A binder for this protease inhibitor I42 family protein from Chitinophaga has to cover a chemically mixed surface. Exposed aromatic rings lie among acidic and basic side chains and open stretches of backbone. Covering the rings sheds water favorably, but each polar group buried along with them needs a new partner.

The target sequence is: MDTIVKTIKTGSSVPVILPGMGTAGFQWFHSTENGHCIEIKPYDYTQDSIVRDAGTSNDEVFMITGVLPGHARVTFEQRRVWEKDGQIINTQTFDITVTQ

The starting design, an 84-residue minibinder, is: SRKLSKEEIEKKIKDQDEYLKHMPEILKNLLEKSSKTWIKYQLKKKKRNIEKIIKMFEELGQPERAKIAKETLEKLLKVMKEVQ

Computed backbone of the complex, before any changes:
Amino acid sequence: MDTIVKTIKTGSSVPVILPGMGTAGFQWFHSTENGHCIEIKPYDYTQDSIVRDAGTSNDEVFMITGVLPGHARVTFEQRRVWEKDGQIINTQTFDITVTQ
Amino acid sequence: SRKLSKEEIEKKIKDQDEYLKHMPEILKNLLEKSSKTWIKYQLKKKKRNIEKIIKMFEELGQPERAKIAKETLEKLLKVMKEVQ
Repeated sequence: MDTIVKTIKTGSSVPVILPGMGTAGFQWFHSTENGHCIEIKPYDYTQDSIVRDAGTSNDEVFMITGVLPGHARVTFEQRRVWEKDGQIINTQTFDITVTQ
Repeated sequence: SRKLSKEEIEKKIKDQDEYLKHMPEILKNLLEKSSKTWIKYQLKKKKRNIEKIIKMFEELGQPERAKIAKETLEKLLKVMKEVQ
């Protein structure tokens, strides 16, 4: 597992672009530690030509926005949506530091 | 783009069949357990995924599978209208 380290200012956002296998039923799920300093929302990039050019049509994109100064860890895990104890086929972890 | 082997194509078809088979349960759980923002996002993603599955089955000469995928898409579209 590789951890990606990001530092962002309060009010700024970074995109998380994750490879998709949605036609096989895989979806990215996320969880956070100390999530009070950030906000994570899915991003519909199909209307944004700049992001669409950077990613593939199968990608899942999330925007992480800094809300308060602090440190959070976000873990994304790719698994099938219908399998409760389903095999995680991919993991991506982000260590986010939010500064003023 | 790279051409898929016969075995890779067969696995892809099997995975897509499993996804479509589980779609009613997937949608039920999504609607019951998720925020409205997440529901709208996931319904849009699933619509695009099923549209890709339909196109792929048609290109592979799989009309019966394409029909099932189209029926699944119609049910999804009804759910999308109800969520709005």

All structures and effects on binding here are a prediction model's estimates, and none has been measured.

The binder meets the target with two helices. The first lies against the target's Thr23 to Gly25 and Arg80 to Trp82, while the second reaches Gln27, Pro42, Asp44 and the stretch from Ser57 to Phe62. Every swap is in the binder, and each design is compared with the baseline, the best design up to that point.

With H22F+Y41F, predicted affinity falls far below the baseline. The binder's His22 originally rests on the target's Trp82, and its Tyr41 covers the target's Pro42 while hydrogen bonding to Glu60. Phenylalanine keeps a ring at both positions but cannot form that bond. The variant has no reliable modelled placement, so neither swap can be singled out.

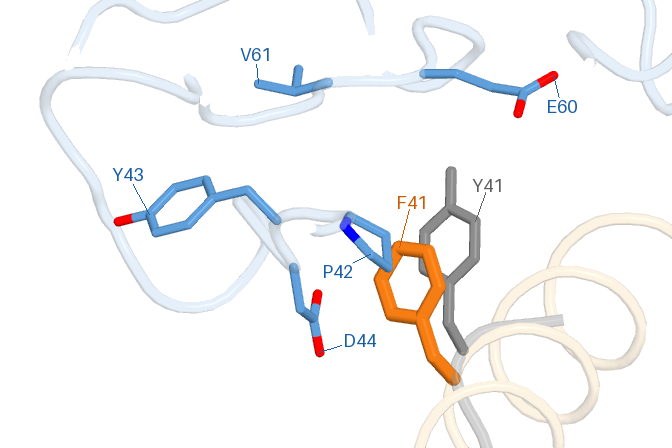
Y41F, laid onto the earlier design's pose near target Pro42 and Glu60, with the old side chain gray, the new one orange and target residues blue. Only one of the repeated predictions is pictured each time, with dashes for its possible hydrogen bonds; the text follows the consensus of the predictions, so the two can differ.

The modelled effect of Y41H+Q42N on binding is strongly detrimental. Both side chains become shorter, which could pull binder position 41 away from the target's Pro42 and Glu60, and position 42 away from its Gln27. The complex is too uncertain to confirm this.

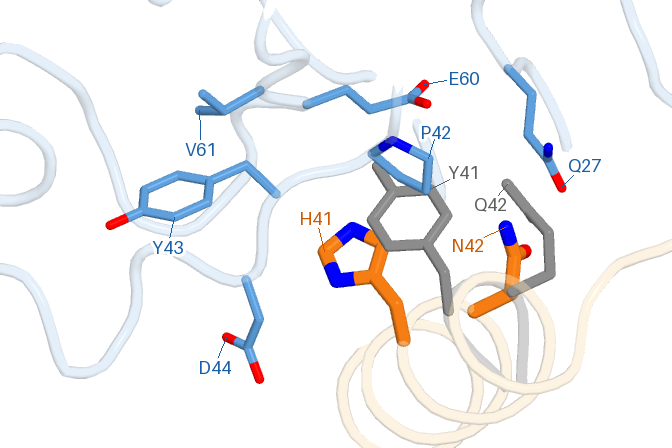
Y41H and Q42N, with target Gln27, Pro42 and Glu60.

Against the baseline, D15Q+K52P loses heavily on predicted affinity. The binder's Asp15 touches the target's Ala24 and forms a salt bridge with Arg80, which neutral glutamine cannot reproduce. Proline removes the binder amine that bonds to target Ser57 and Asn58, and probably disturbs the second helix too. No dependable binding arrangement emerges.

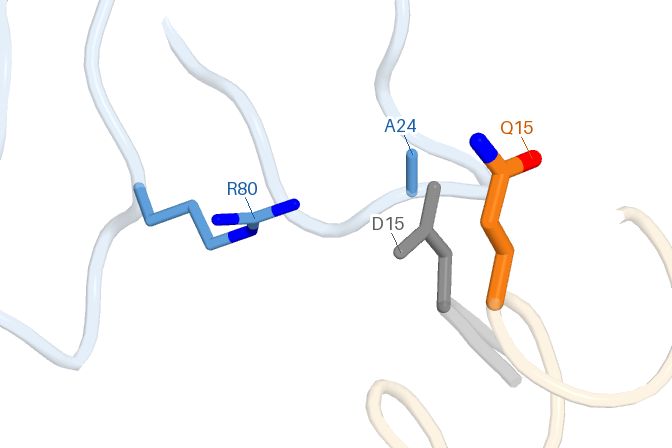
D15Q, with target Ala24 and Arg80.

E18T+Y41V produces much looser computed binding, again without a trustworthy placement. The binder's Glu18 had leaned on the target's Trp82, and its Tyr41 had spanned Pro42 and Glu60. Threonine and valine are short and branched near the backbone, so they may both reach less far and suit a helix less well.

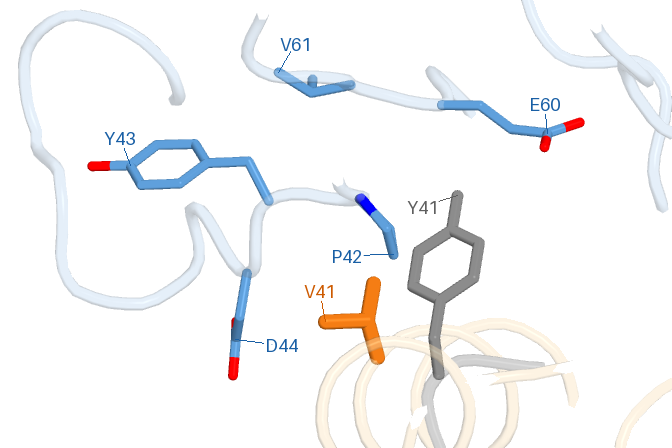
Y41V, with target Pro42, Glu60 and Val61.

Y41I+K52N is predicted to weaken binding. Isoleucine is hydrophobic enough for the target's Pro42 but has no hydroxyl for Glu60, and asparagine may be too short to replace lysine at the target's Ser57 and Asn58. The new contacts cannot be assigned, and the starting design remains the baseline.

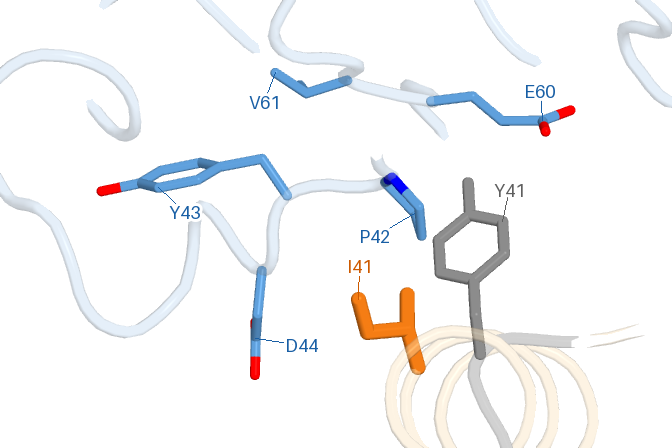
Y41I, with target Pro42, Tyr43 and Glu60.

T37E+K52E looks like an improvement in the model. The binder's Thr37 had no steady partner, whereas Glu37 lies against the target's Lys41, a complementary charge. Binder Glu52 still touches the target's Thr23 but gives up the lysine's hydrogen bonds to Ser57 and Asn58, which therefore seem dispensable. The binder's Asn49 also loses its bond to target Gly22 and its contact with Thr23. Both swaps are carried forward.

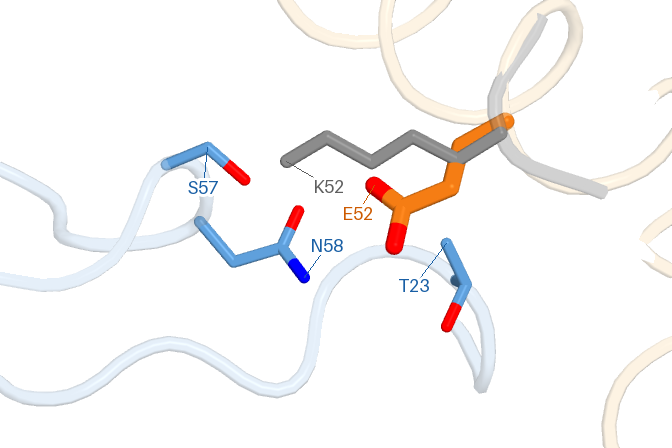
K52E, with target Thr23, Ser57 and Asn58.

With P24D+Q42R, predicted affinity improves over the new baseline. The binder's Gln42 only rested on the target's Gln27. Arginine keeps that contact, and its long, positively charged side chain adds a hydrogen bond to the target's Trp28 backbone and a salt bridge to Glu60. Nearby, binder residues 37, 38 and 41 gain contacts along the target's Lys41 to Tyr43. Binder position 24 has no lasting contact either way, but removing a proline could steady its helix, so arginine may not deserve all the credit. This design becomes the baseline.

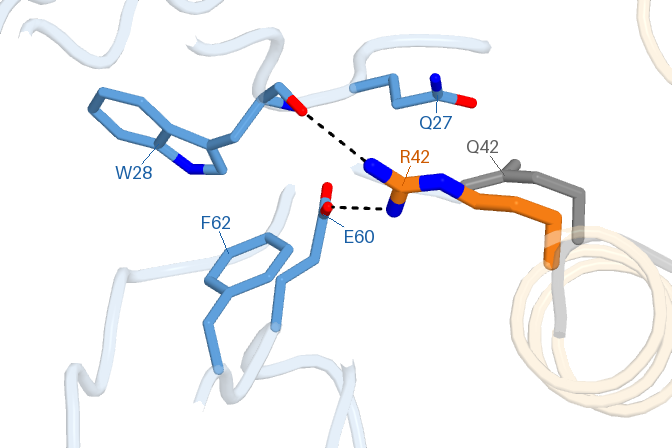
Q42R, with target Gln27, Trp28, Glu60 and Phe62.

The expected effect of Y41I+R48H is detrimental. In this baseline, binder Tyr41 covers the target's Pro42 and Tyr43 and bonds to the Val61 backbone; isoleucine keeps only Pro42. Binder His48 adds hydrogen bonds to the target's Ser57, which arginine merely touched, and binder Glu37 gains a salt bridge to target Lys41 while leaving Pro42. These polar gains apparently fail to offset the losses.

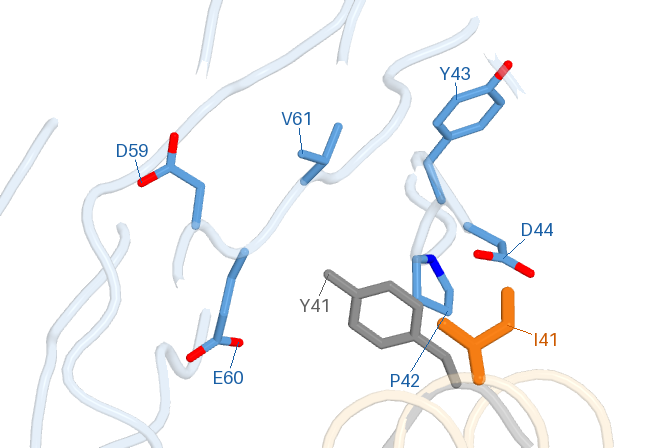
Y41I, with target Pro42, Tyr43 and Val61.

Against the baseline, M23F+E52K loses on modelled affinity. The restored binder Lys52 keeps contact with the target's Thr23 and regains a hydrogen bond to Asn58. Binder position 23 stays off the interface, yet the binder's Tyr19 slips from target Thr23 and Ala24. The bulkier phenylalanine may shift the first helix, although the lysine could also be responsible.

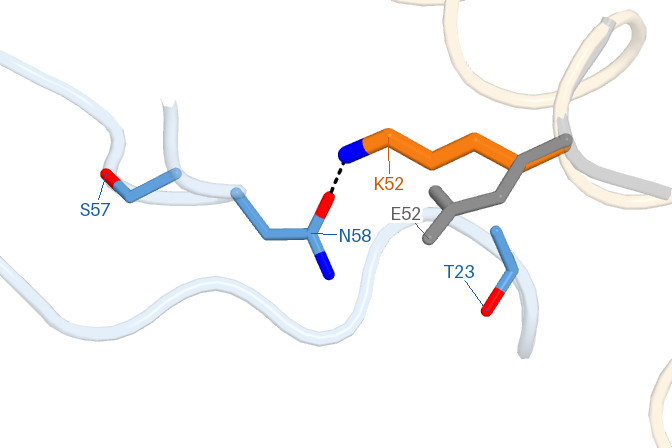
E52K, with target Thr23, Ser57 and Asn58.

E37T+R42Q, which restores two starting residues, produces looser predicted binding. Binder Thr37 leaves the target's Lys41 and Pro42, and binder Gln42 keeps Gln27 but loses the links to Trp28 and Glu60. The binder's Trp38 and Tyr41 shed contacts as well, suggesting that this part of the helix seats as a unit.

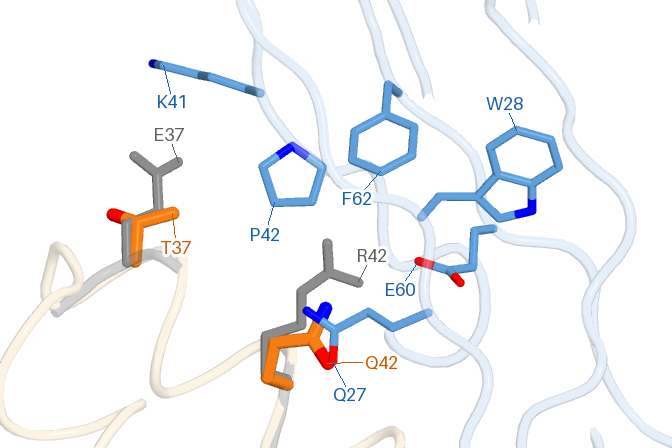
R42Q and E37T, with target Gln27, Trp28, Lys41, Pro42 and Glu60.

Y19N+K45N is predicted to weaken binding greatly, leaving the binder's position unresolved. Its Tyr19 had spread across the target's Thr23, Ala24, Gly25 and Trp82, while its Lys45 had bonded to the Asp59 backbone and lain against Glu60. Asparagine offers neither the ring's broad face nor the lysine's reach and charge.

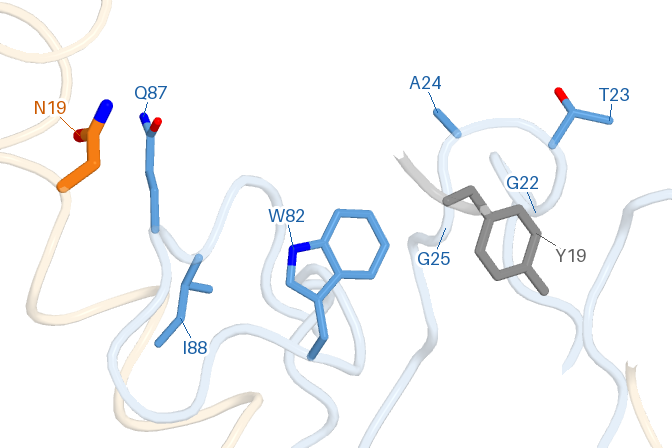
Y19N, laid onto the earlier design's pose, with target Thr23, Ala24, Gly25 and Trp82.

Y41H+N49H looks like a large step backward in the prediction. Histidine probably cannot match the reach of binder Tyr41 toward the target's Val61 backbone. A second histidine replaces binder Asn49, whose small amide fits against target Gly22 and Thr23 and bonds to the Gly22 backbone. With no credible complex, these explanations remain tentative.

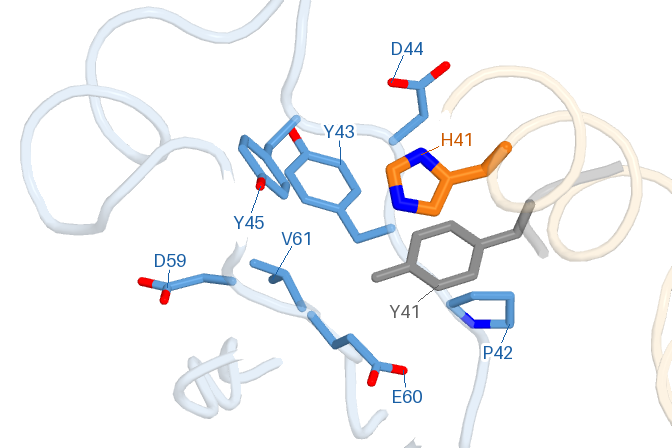
Y41H, with target Pro42, Tyr43, Glu60 and Val61.

With E18L+E37D, computed affinity diminishes. Binder Leu18 touches the target's Trp82 just as glutamate did, although binder Tyr19 loses target Ala24. Binder Asp37 keeps its charge but, one methylene shorter, only grazes the target's Lys41 and Pro42. Reach may thus matter more than charge here.

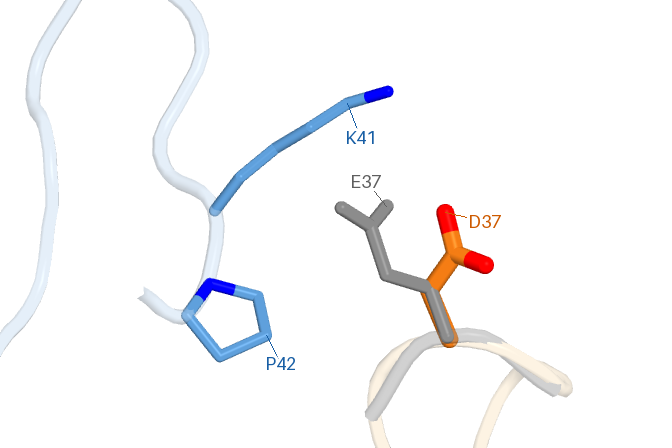
E37D, with target Lys41 and Pro42.

The predicted effect of I26F+N49Y is detrimental. Binder Phe26 keeps the target's Val81 but loses Trp82, and binder Tyr49 still covers Gly22 and Thr23 but lacks asparagine's bond to the backbone. The binder's Gln16 gains a hydrogen bond to target Thr23, while both original interface tyrosines lose contacts. The added rings may be too bulky for a close fit.

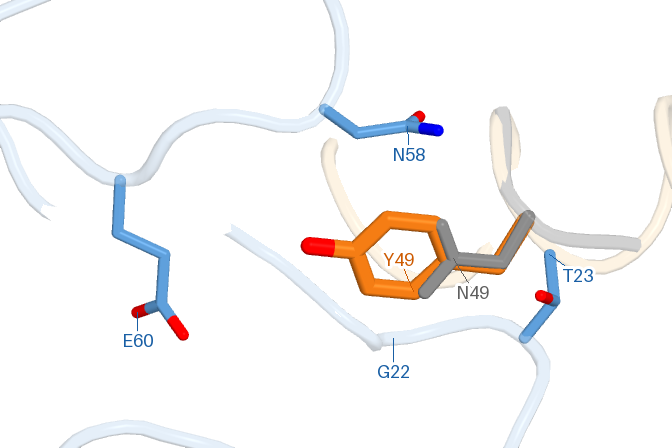
N49Y, with target Gly22, Thr23, Asn58 and Glu60.

Against the baseline, H22M+E52S loses by a wide margin on predicted affinity. Methionine removes the binder ring that rests on the target's Trp82, and serine may be too small to cover Thr23 as glutamate does. The model cannot dock this variant convincingly, so the cause stays open.

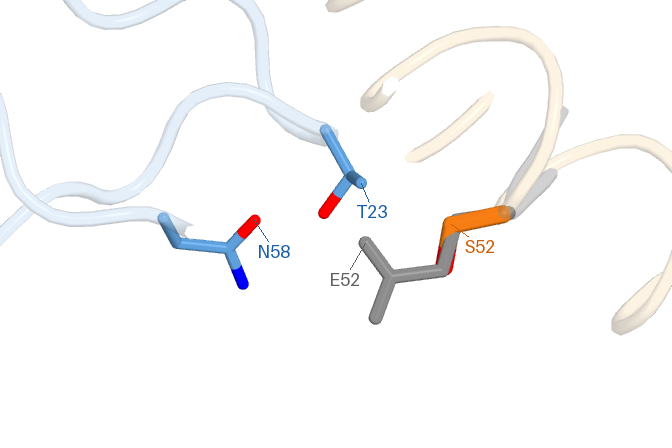
E52S, laid onto the earlier design's pose, with target Thr23 and Asn58.

E37I+K46D produces much tighter predicted binding. Binder Ile37 gives up the target's Lys41 but keeps Pro42, whose nonpolar ring suits a hydrocarbon neighbor. Binder Asp46 hardly reaches the target's Gln27, to which lysine had hydrogen bonded, though it may ease repulsion among the many positive charges on its own helix. The binder's Gln16 gains contact with target Thr23, while its Tyr41 loses Tyr43 and the Val61 bond. The contacts alone do not explain so large a gain. Both swaps enter the baseline.

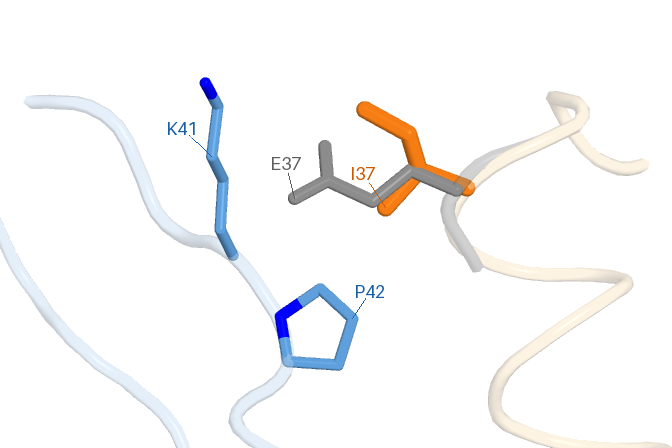
E37I, with target Lys41 and Pro42.

R48V+E52V is predicted to leave binding about unchanged. Binder Val48 loses the arginine's contact with the target's Thr46, while binder Val52 touches Thr23 as glutamate did. Unless the two effects cancel, neither charge seems essential. The baseline stands.

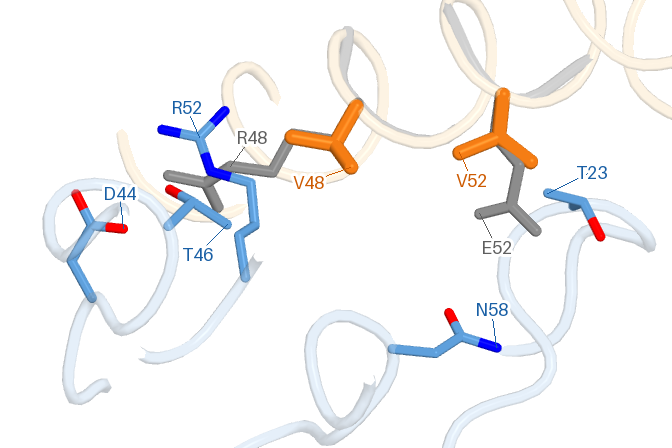
R48V and E52V, with target Thr23, Asp44 and Thr46.

The best design overall carries P24D+T37I+Q42R+K46D+K52E. It has a confidently modelled interface and is predicted to bind far better than the start.

Its sequence is: SRKLSKEEIEKKIKDQDEYLKHMDEILKNLLEKSSKIWIKYRLKKDKRNIEEIIKMFEELGQPERAKIAKETLEKLLKVMKEVQ

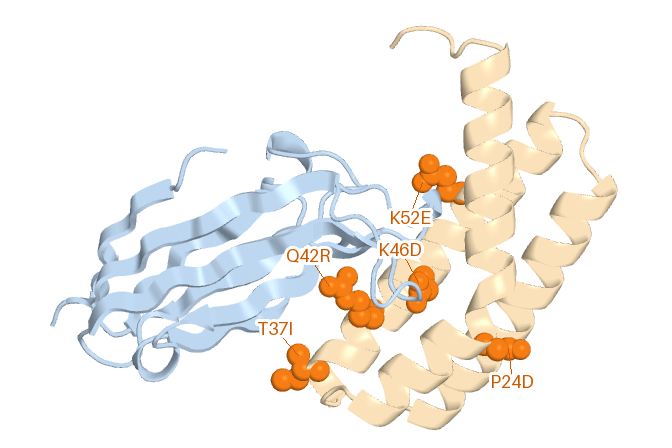
The final complex, with the target pale blue, the binder pale orange and side chains that differ from the start as orange spheres.

The predictions favor close nonpolar cover of the target's Pro42 and Trp82, supported by polar groups long enough to reach their partners. Because the swaps come in pairs, each individual preference is an inference. On the binder's second helix, the favored set is a hydrophobic Ile37 against target Pro42, a broad Trp38 over His30, Lys41, Pro42 and Phe62, and Tyr41 with both ring and hydroxyl. Every design that replaces this tyrosine fares worse. Binder Arg42 links the target's Gln27, Trp28 backbone and Glu60, while binder Lys45 and Asn49 bond to the target backbone at Asp59 and Gly22, respectively.

On the first helix, the predictions favor keeping Asp15 opposite the target's Arg80, and Tyr19, His22 and Ile26 around its Trp82. Binder position 46 accepts aspartate, position 48 tolerates valine, and position 52 can cover target Thr23 with glutamate or valine. The changes to avoid are shortening the side chains at binder positions 19, 37, 41, 42 and 45, putting rings at 23, 26 or 49, and placing proline within the second helix. Extra hydrogen bonds to the target's Ser57 and Asn58 bring no evident predicted benefit.